Target, tRNA(adenine(34)) deaminase: MNTNHTRFMNEAIKEAKIGLNEGGIPIGSVIVYKDQIIGRGHNQRVQNGNPLLHGEMDALQNAGRLDSSIYRESTIYSTLSPCIMCSGTIVHYKIPILVVGENETVKDTTMCEDFLIDNKIEIINMDVDECKSMMSTFIHNNKELWFEDISI

Starting design, a 93-residue minibinder: NPPRPRTPNDLPLEGLFRQTLQRLREIDARNRARAARLGIGDDLDERLHNQMIDKLIARAEQARDAGDFARALRILEFIGERLERRAARLAAQ

Computed backbone of the complex, before any changes:
């Protein structure tokens, strides 16, 4: 188990900031196997016009095609609790540990969290003020982009 | 989902849930006491682990209260696996 959560959450935050500087939604993710980052990414929906490239999906794409045993020993870090698409992908690859920066800036994370728990995915919420502030500021300043991302 | 009506067949499952949760709470308490004796009780990793266990217990209790004992007991099994793994890690300190 990876016990240096602060280090890897800070890497996910760096990805979120890269996305923000590109004009996109500031959600970042990293995937860690045996203390090594094997994939990193950030939400690219705006930048690439791709509705599937959430931070988690970008990180997985960049990790590439790996033996499933690697994912089963990995931890995924995201600055924001995942949507149902990303949660399904975490369950599909049996990534046993999800560490999130926050779960407050989006509505109702209970359904996805229950889905993950029911599939024996450990969820750790670090409740990081920087993650919450960055998302809240983005949502306030970019309501049209945000509502497109959450399909409202 | 609305709670289903309780039936007489639920009594053994309520007892099993209560007994299992009591054993898990005792293991959890021993783990936390050991972490404190090791001087790591306030470390971030320990606090995050304890937060996770507390959340899982609440979810198991919510499933029990809704009458979904199959889900409740599966969550208790998951808690047990996490607590045993934590105990092993603490023993390796």
């Amino acid at each position: 188990m990876n016990t240096n959560h602060t280090r890897f959450m800070n890497e996910a935050i760096k990805e979120a900031k890269i996305g923000l500087n590109e004009g996109g939604i500031p959600i970042g993710s990293v995937i860690v196997y045996k203390d090594q980052i094997i994939g990193r990414g950030h939400n690219q929906r705006v930048q690439n016009g791709n509705p599937l490239l959430h931070g988690e999906m970008d990180a997985l794409q960049n990790a590439g095609r790996l033996d499933s045993s690697i994912y089963r020993e990995s931890t995924i870090y995201s600055t924001l609790s995942p949507c149902i698409m990303c949660s399904g992908t975490i369950v599909h690859y049996k990534i046993p540990i999800l560490v999130v920066g926050e779960n407050e800036t989006v509505k109702d994370t209970t359904m996805c969290e229950d889905f993950l728990i029911d599939n024996k995915i450990e969820i750790i919420n670090m409740d990081v003020d920087e993650c919450k502030s960055m998302m809240s500021t983005f949502i306030h300043n970019n309501k049209e982009l945000w509502f497109e991302d959450i399909s409202i | 989902n609305p709670p289903r009506p309780r039936t007489p067949n639920d009594l053994p499952l309520e007892g099993l849930f209560r007994q299992t949760l009591q054993r898990l709470r005792e293991i959890d308490a021993r783990n936390r006491a050991r972490a404190a004796r090791l001087g790591i009780g306030d470390d971030l990793d320990e606090r995050l682990h304890n937060q996770m266990i507390d959340k899982l217990i609440a979810r198991a209790e919510q499933a029990r209260d809704a009458g979904d004992f199959a889900r409740a007991l599966r969550i208790l099994e998951f808690i047990g696996e996490r607590l045993e793994r934590r105990a092993a890690r603490l023993a390796a300190q």

The site centers on a target helix, where hydrophobic Ile117 sits among acidic Glu113, Asp114 and Asp118. It continues through a loop carrying Lys120 into a strand running from Glu122 to Asn125, with the target's N-terminus nearby. The binder covers it with its second and third helices.

All structures and outcomes here are computed rather than measured: binding effects come from evaluating modelled interfaces. Each trial mutates the binder's running best, and only improvements carry forward.

## Trial 1: Phe78

Problem: Phe78, in helix 3, rests against target Lys120 and Ile121. What does mutating phenylalanine 78 to isoleucine do?

Solution: Predicted binding is greatly reduced, with no reliable bound arrangement. Isoleucine is still hydrophobic, but probably lacks the ring's reach and flat face.

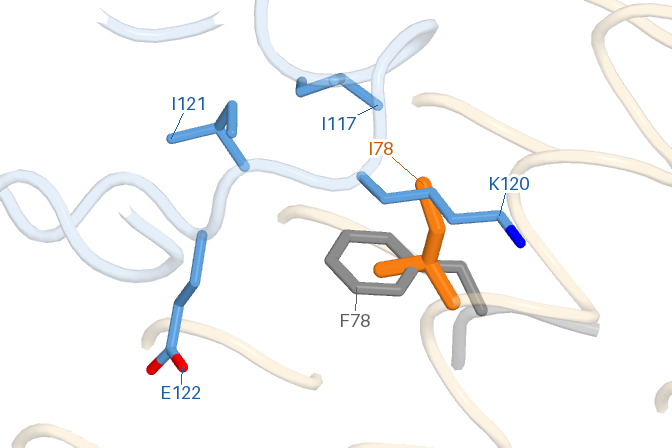
Phenylalanine 78 (gray) to isoleucine (orange), with target Ile117, Lys120, Ile121 and Glu122 in blue. Only one of the repeated predictions is pictured each time, with dashes for its possible hydrogen bonds; the description keeps to bonds found in a majority of the models.

## Trial 2: Arg71 and Arg85

Problem: In helix 3, Arg71 forms salt bridges with target Asp114 and Asp118, while Arg85 has no consistent partner. What about arginine 71 to proline with arginine 85 to leucine?

Solution: The pair sharply reduces predicted binding. Lost salt bridges and proline's strain on a helix are plausible causes, though neither mutation is tested alone.

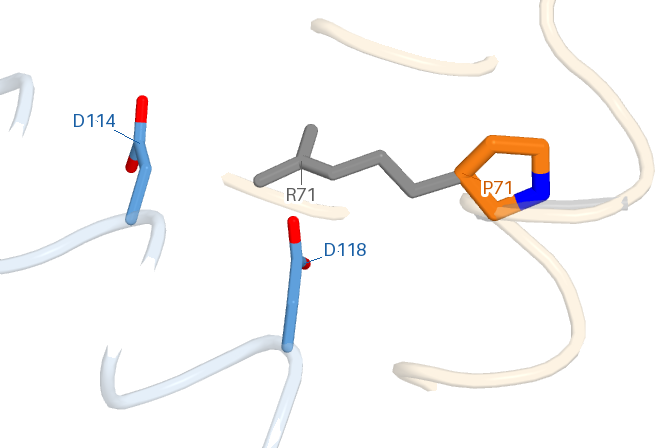
Arginine 71 to proline, overlaid on the earlier pose beside target Asp114 and Asp118.

## Trial 3: Leu44

Problem: Leu44, in helix 2, only grazes target Thr6 and Met126. How does leucine 44 to proline fare?

Solution: Predicted binding is much reduced. With so little contact to lose, the likelier cause is a disturbance of the binder's own structure.

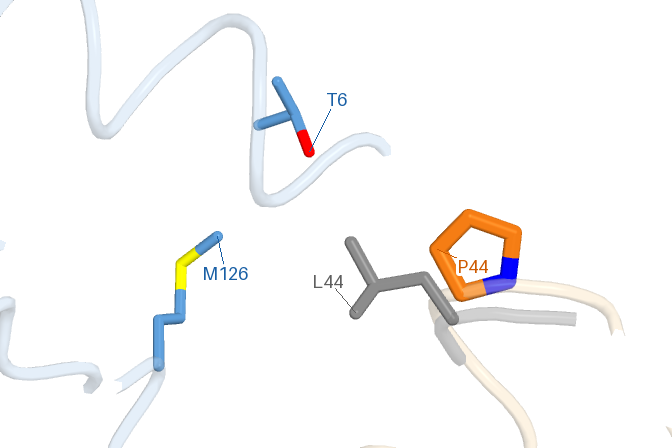
Leucine 44 to proline, near target Thr6 and Met126.

## Trial 4: Asp45 and Leu56

Problem: On helix 2, Asp45 brushes target His5 and Leu56 leans on target Ile117. What follows from aspartate 45 to asparagine plus leucine 56 to methionine?

Solution: Although both look conservative, predicted binding is strongly reduced. Either the lost charge or a poorer fit against Ile117 could be responsible.

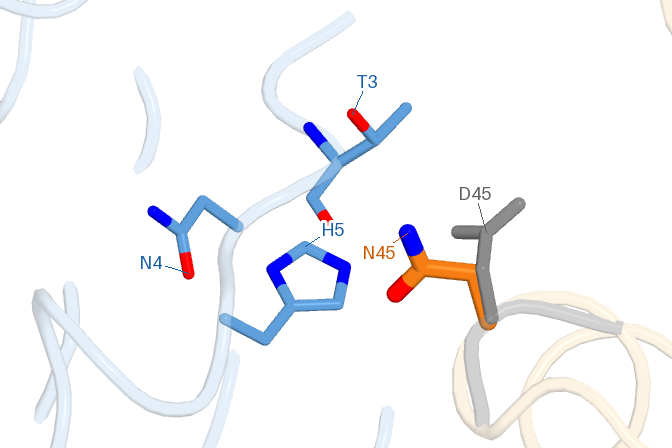
Aspartate 45 to asparagine, placed on the earlier pose near target Thr3, Asn4 and His5.

## Trial 5: Leu44 and Arg59

Problem: Arg59, in helix 2, pairs with target Glu113 and Asp114 and lies against Ile117. What if arginine 59 to glutamate joins leucine 44 to alanine at the interface's edge?

Solution: Predicted binding is heavily reduced. An acid facing two acids probably repels them, though shortening Leu44 may contribute.

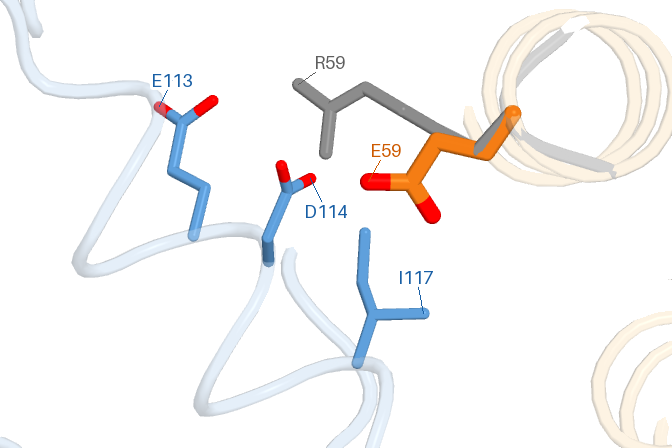
Arginine 59 to glutamate, overlaid on the earlier pose with target Glu113, Asp114 and Ile117.

## Trial 6: Gln51 and Arg71

Problem: Gln51, in helix 2, just reaches target Asn125, and Arg71 bridges target Asp114 and Asp118. What comes of glutamine 51 to leucine with arginine 71 to asparagine?

Solution: The result is a large reduction in predicted binding. Short, neutral asparagine cannot form salt bridges, a likely cost that cannot be separated from the leucine's effect.

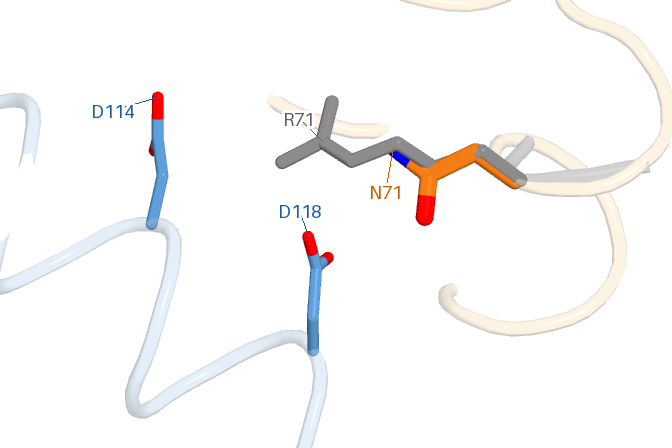
Arginine 71 to asparagine, set on the earlier pose by target Asp114 and Asp118.

## Trial 7: Ile75

Problem: Ile75, in helix 3, sits against target Ile117. Does isoleucine 75 to methionine change anything?

Solution: Predicted binding is greatly reduced. Flexible methionine may fit this spot less well than compact, branched isoleucine.

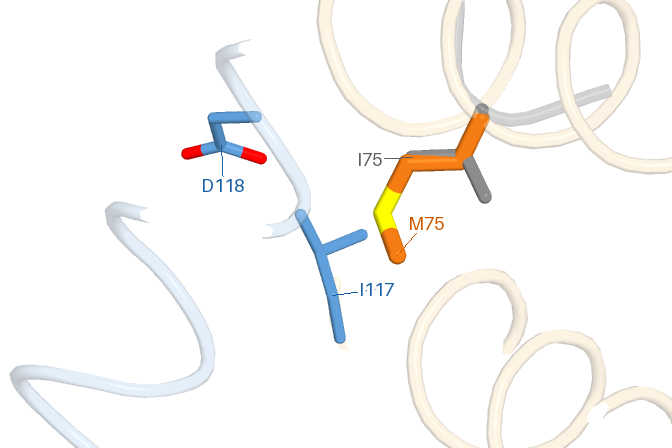
Isoleucine 75 to methionine, beside target Ile117 and Asp118.

## Trial 8: Met52 and Arg59

Problem: On helix 2, Met52 contacts target Glu122, and Arg59 engages target Glu113, Asp114 and Ile117. How do methionine 52 to glutamine and arginine 59 to phenylalanine fare?

Solution: Together they steeply reduce predicted binding. One makes a packing residue polar and the other removes a charge; either might explain it.

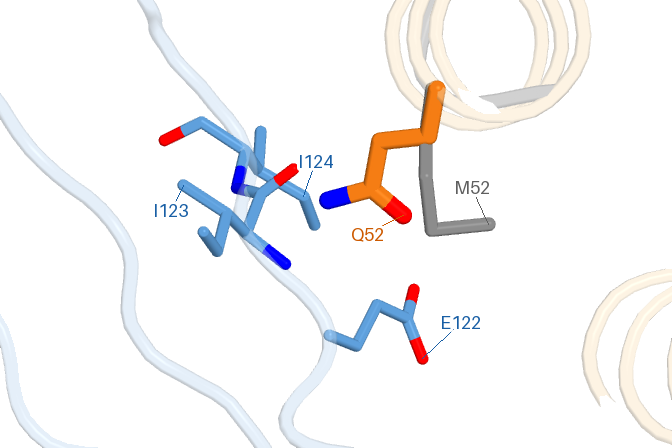
Methionine 52 to glutamine, overlaid on the earlier pose along target Glu122, Ile123 and Ile124.

## Trial 9: Asp45 and Glu81

Problem: Asp45 skims target His5, while Glu81 in helix 3 forms a salt bridge with target Lys120. What about aspartate 45 to asparagine with glutamate 81 to proline?

Solution: Predicted binding is sharply reduced. Proline removes the charge and probably distorts the helix, but the asparagine, shared with trial 4, is also suspect.

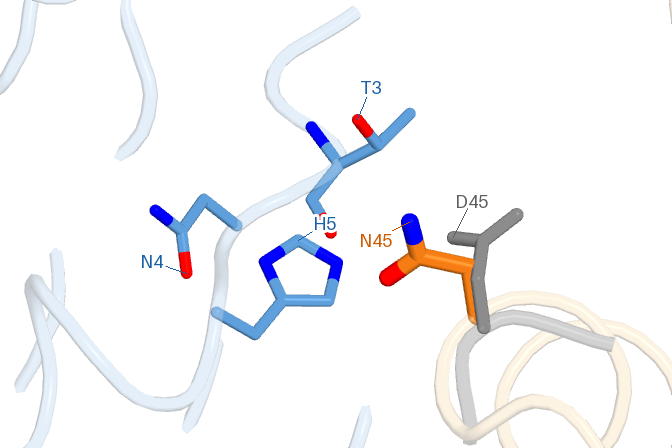
Aspartate 45 to asparagine, with this variant set on the earlier pose by target Thr3, Asn4 and His5.

## Trial 10: Leu44 and Leu56

Problem: Leu44 lightly contacts target Thr6 and Met126, and Leu56 meets target Ile117. What do leucine 44 to lysine and leucine 56 to glutamine do?

Solution: They leave predicted binding much reduced. Polar glutamine is presumably a poor partner for Ile117, although the lysine may also matter.

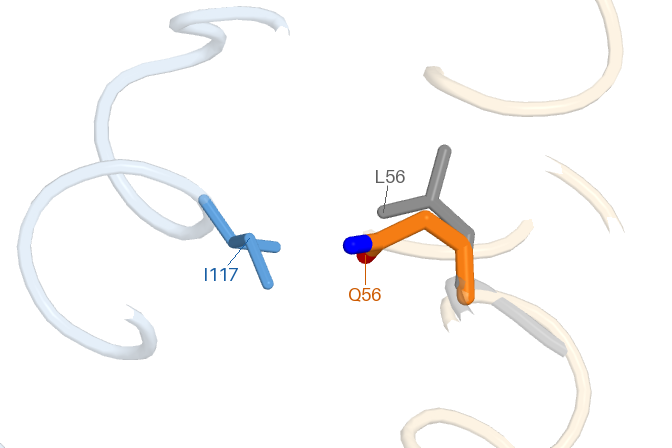
Leucine 56 to glutamine, placed on the earlier pose next to target Ile117.

## Trial 11: Arg59

Problem: Arg59 offers charge to target Glu113 and Asp114, and packing to Ile117. What happens with arginine 59 to tyrosine alone?

Solution: Predicted binding is strongly reduced, and as with every variant so far, no trustworthy placement emerges. Tyrosine can pack but lacks positive charge, as do the glutamate and phenylalanine tried here, suggesting that the salt bridges matter.

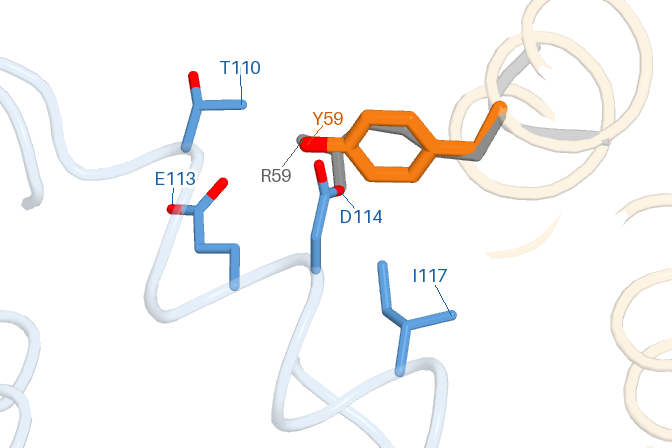
Arginine 59 to tyrosine, overlaid on the earlier pose among target Thr110, Glu113, Asp114 and Ile117.

## Trial 12: Gln51

Problem: In the starting design, still the running best, Gln51 makes only glancing contact with target Asn125. How does glutamine 51 to lysine fare?

Solution: Predicted binding is improved, and this becomes the running best. Lys51 donates a hydrogen bond to the backbone of Asn125, and its charge may also suit nearby target Asp127.

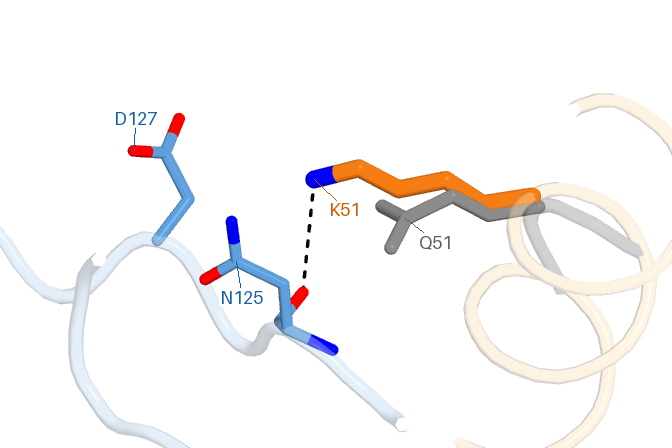
Glutamine 51 to lysine, near target Asn125 and Asp127.

## Trial 13: Arg86 and Arg89

Problem: Late in helix 3, Arg86 has no lasting target contact and Arg89 rests on target Met1. What follows from arginine 86 to histidine with arginine 89 to isoleucine?

Solution: The pair improves predicted binding and carries forward. Neither new residue holds on to the target, though binder Phe78 gains contact with target Glu122. The contacts offer no clear explanation.

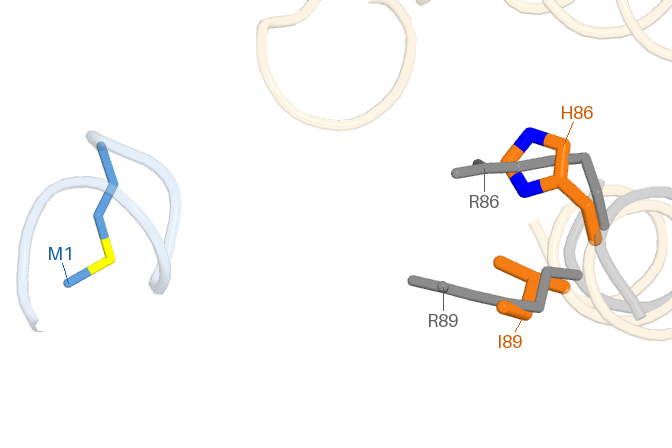
Arginine 89 to isoleucine and arginine 86 to histidine, with target Met1.

## Trial 14: Arg82 and Ile89

Problem: In helix 3, Arg82 lies against target Glu122 and forms a salt bridge with it, while Ile89 lacks a regular partner. What about arginine 82 to valine with isoleucine 89 to arginine?

Solution: Predicted binding is improved, giving a new running best. Val82 keeps the packing without the salt bridge, and Arg89 regains target Met1. Binder Asp45, Met52 and Glu81 gain packing against target His5, Ile123 and Lys120, respectively. A smaller residue may let the binder settle closer, but the two mutations' effects are not separated.

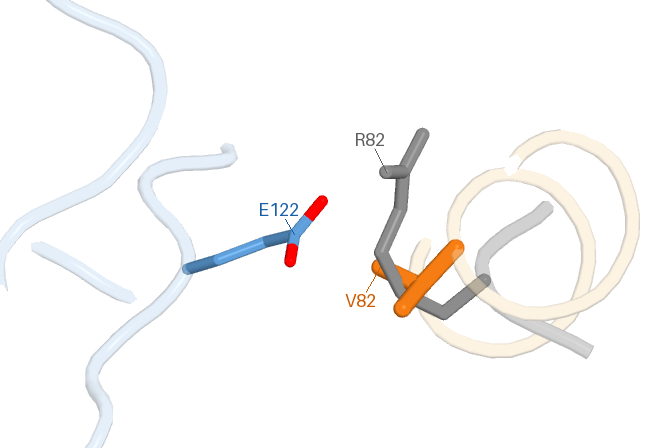
Arginine 82 to valine, beside target Glu122.

## Trial 15: Asp45 and Leu56

Problem: Asp45 now nestles against target His5, and Leu56 still meets target Ile117. What do aspartate 45 to valine and leucine 56 to alanine do?

Solution: Predicted binding is greatly reduced, leaving the binder's position uncertain and the running best as it was. Alanine probably leaves a gap at Ile117, and valine may suit the polar surroundings of His5 poorly.

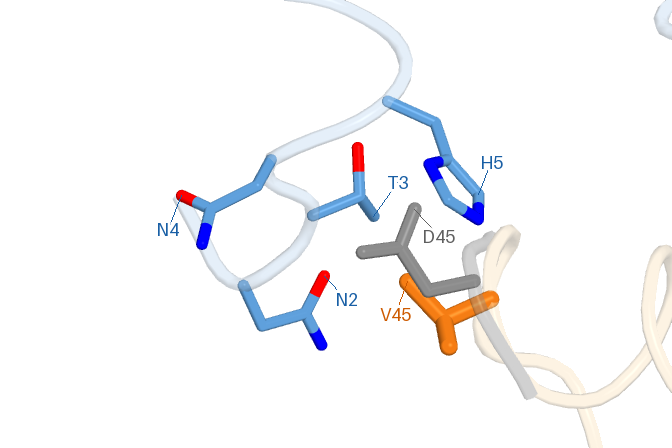
Aspartate 45 to valine, near target Asn2, Thr3, Asn4 and His5.

## What this target wants

The overall best design comes from trial 14: NPPRPRTPNDLPLEGLFRQTLQRLREIDARNRARAARLGIGDDLDERLHNKMIDKLIARAEQARDAGDFARALRILEFIGEVLERHAARLAAQ

It carries glutamine 51 to lysine, arginine 82 to valine and arginine 86 to histidine. Its interface is confidently modelled, and predicted binding is greatly improved over the start.

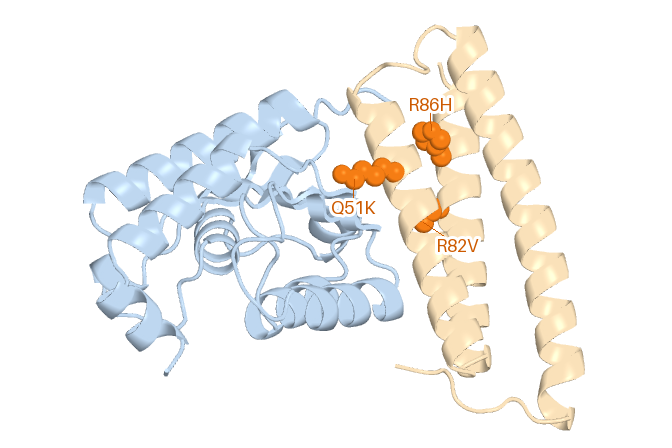
The final complex, with the target pale blue, the binder pale orange and the side chains that differ from the start as orange spheres.

The predictions favor arginines at binder positions 59 and 71, facing the target's acidic helix, and branched hydrophobic Leu56 and Ile75 around target Ile117. Direct contact from Ile75 is not evident in the final model, however. They also favor aromatic Phe78 against target Lys120 to Glu122. Single mutations support the choices at 59, 75 and 78; the evidence for 56 and 71 comes from pairs.

Around this center, binder Glu77 and Glu81 pair with target Lys120, binder Leu48 and Met52 cover the strand, and binder Asp45 and Arg89 meet the target's N-terminal region. Small, hydrophobic Val82 fits against target Glu122, whose salt bridge now comes from binder Arg85. Lysine is favored at 51, although its hydrogen bond is not among the final contacts.

The predictions argue against prolines in the binding helices, removing positive charge opposite the acidic patch, and assuming that one hydrophobic side chain can stand in for another.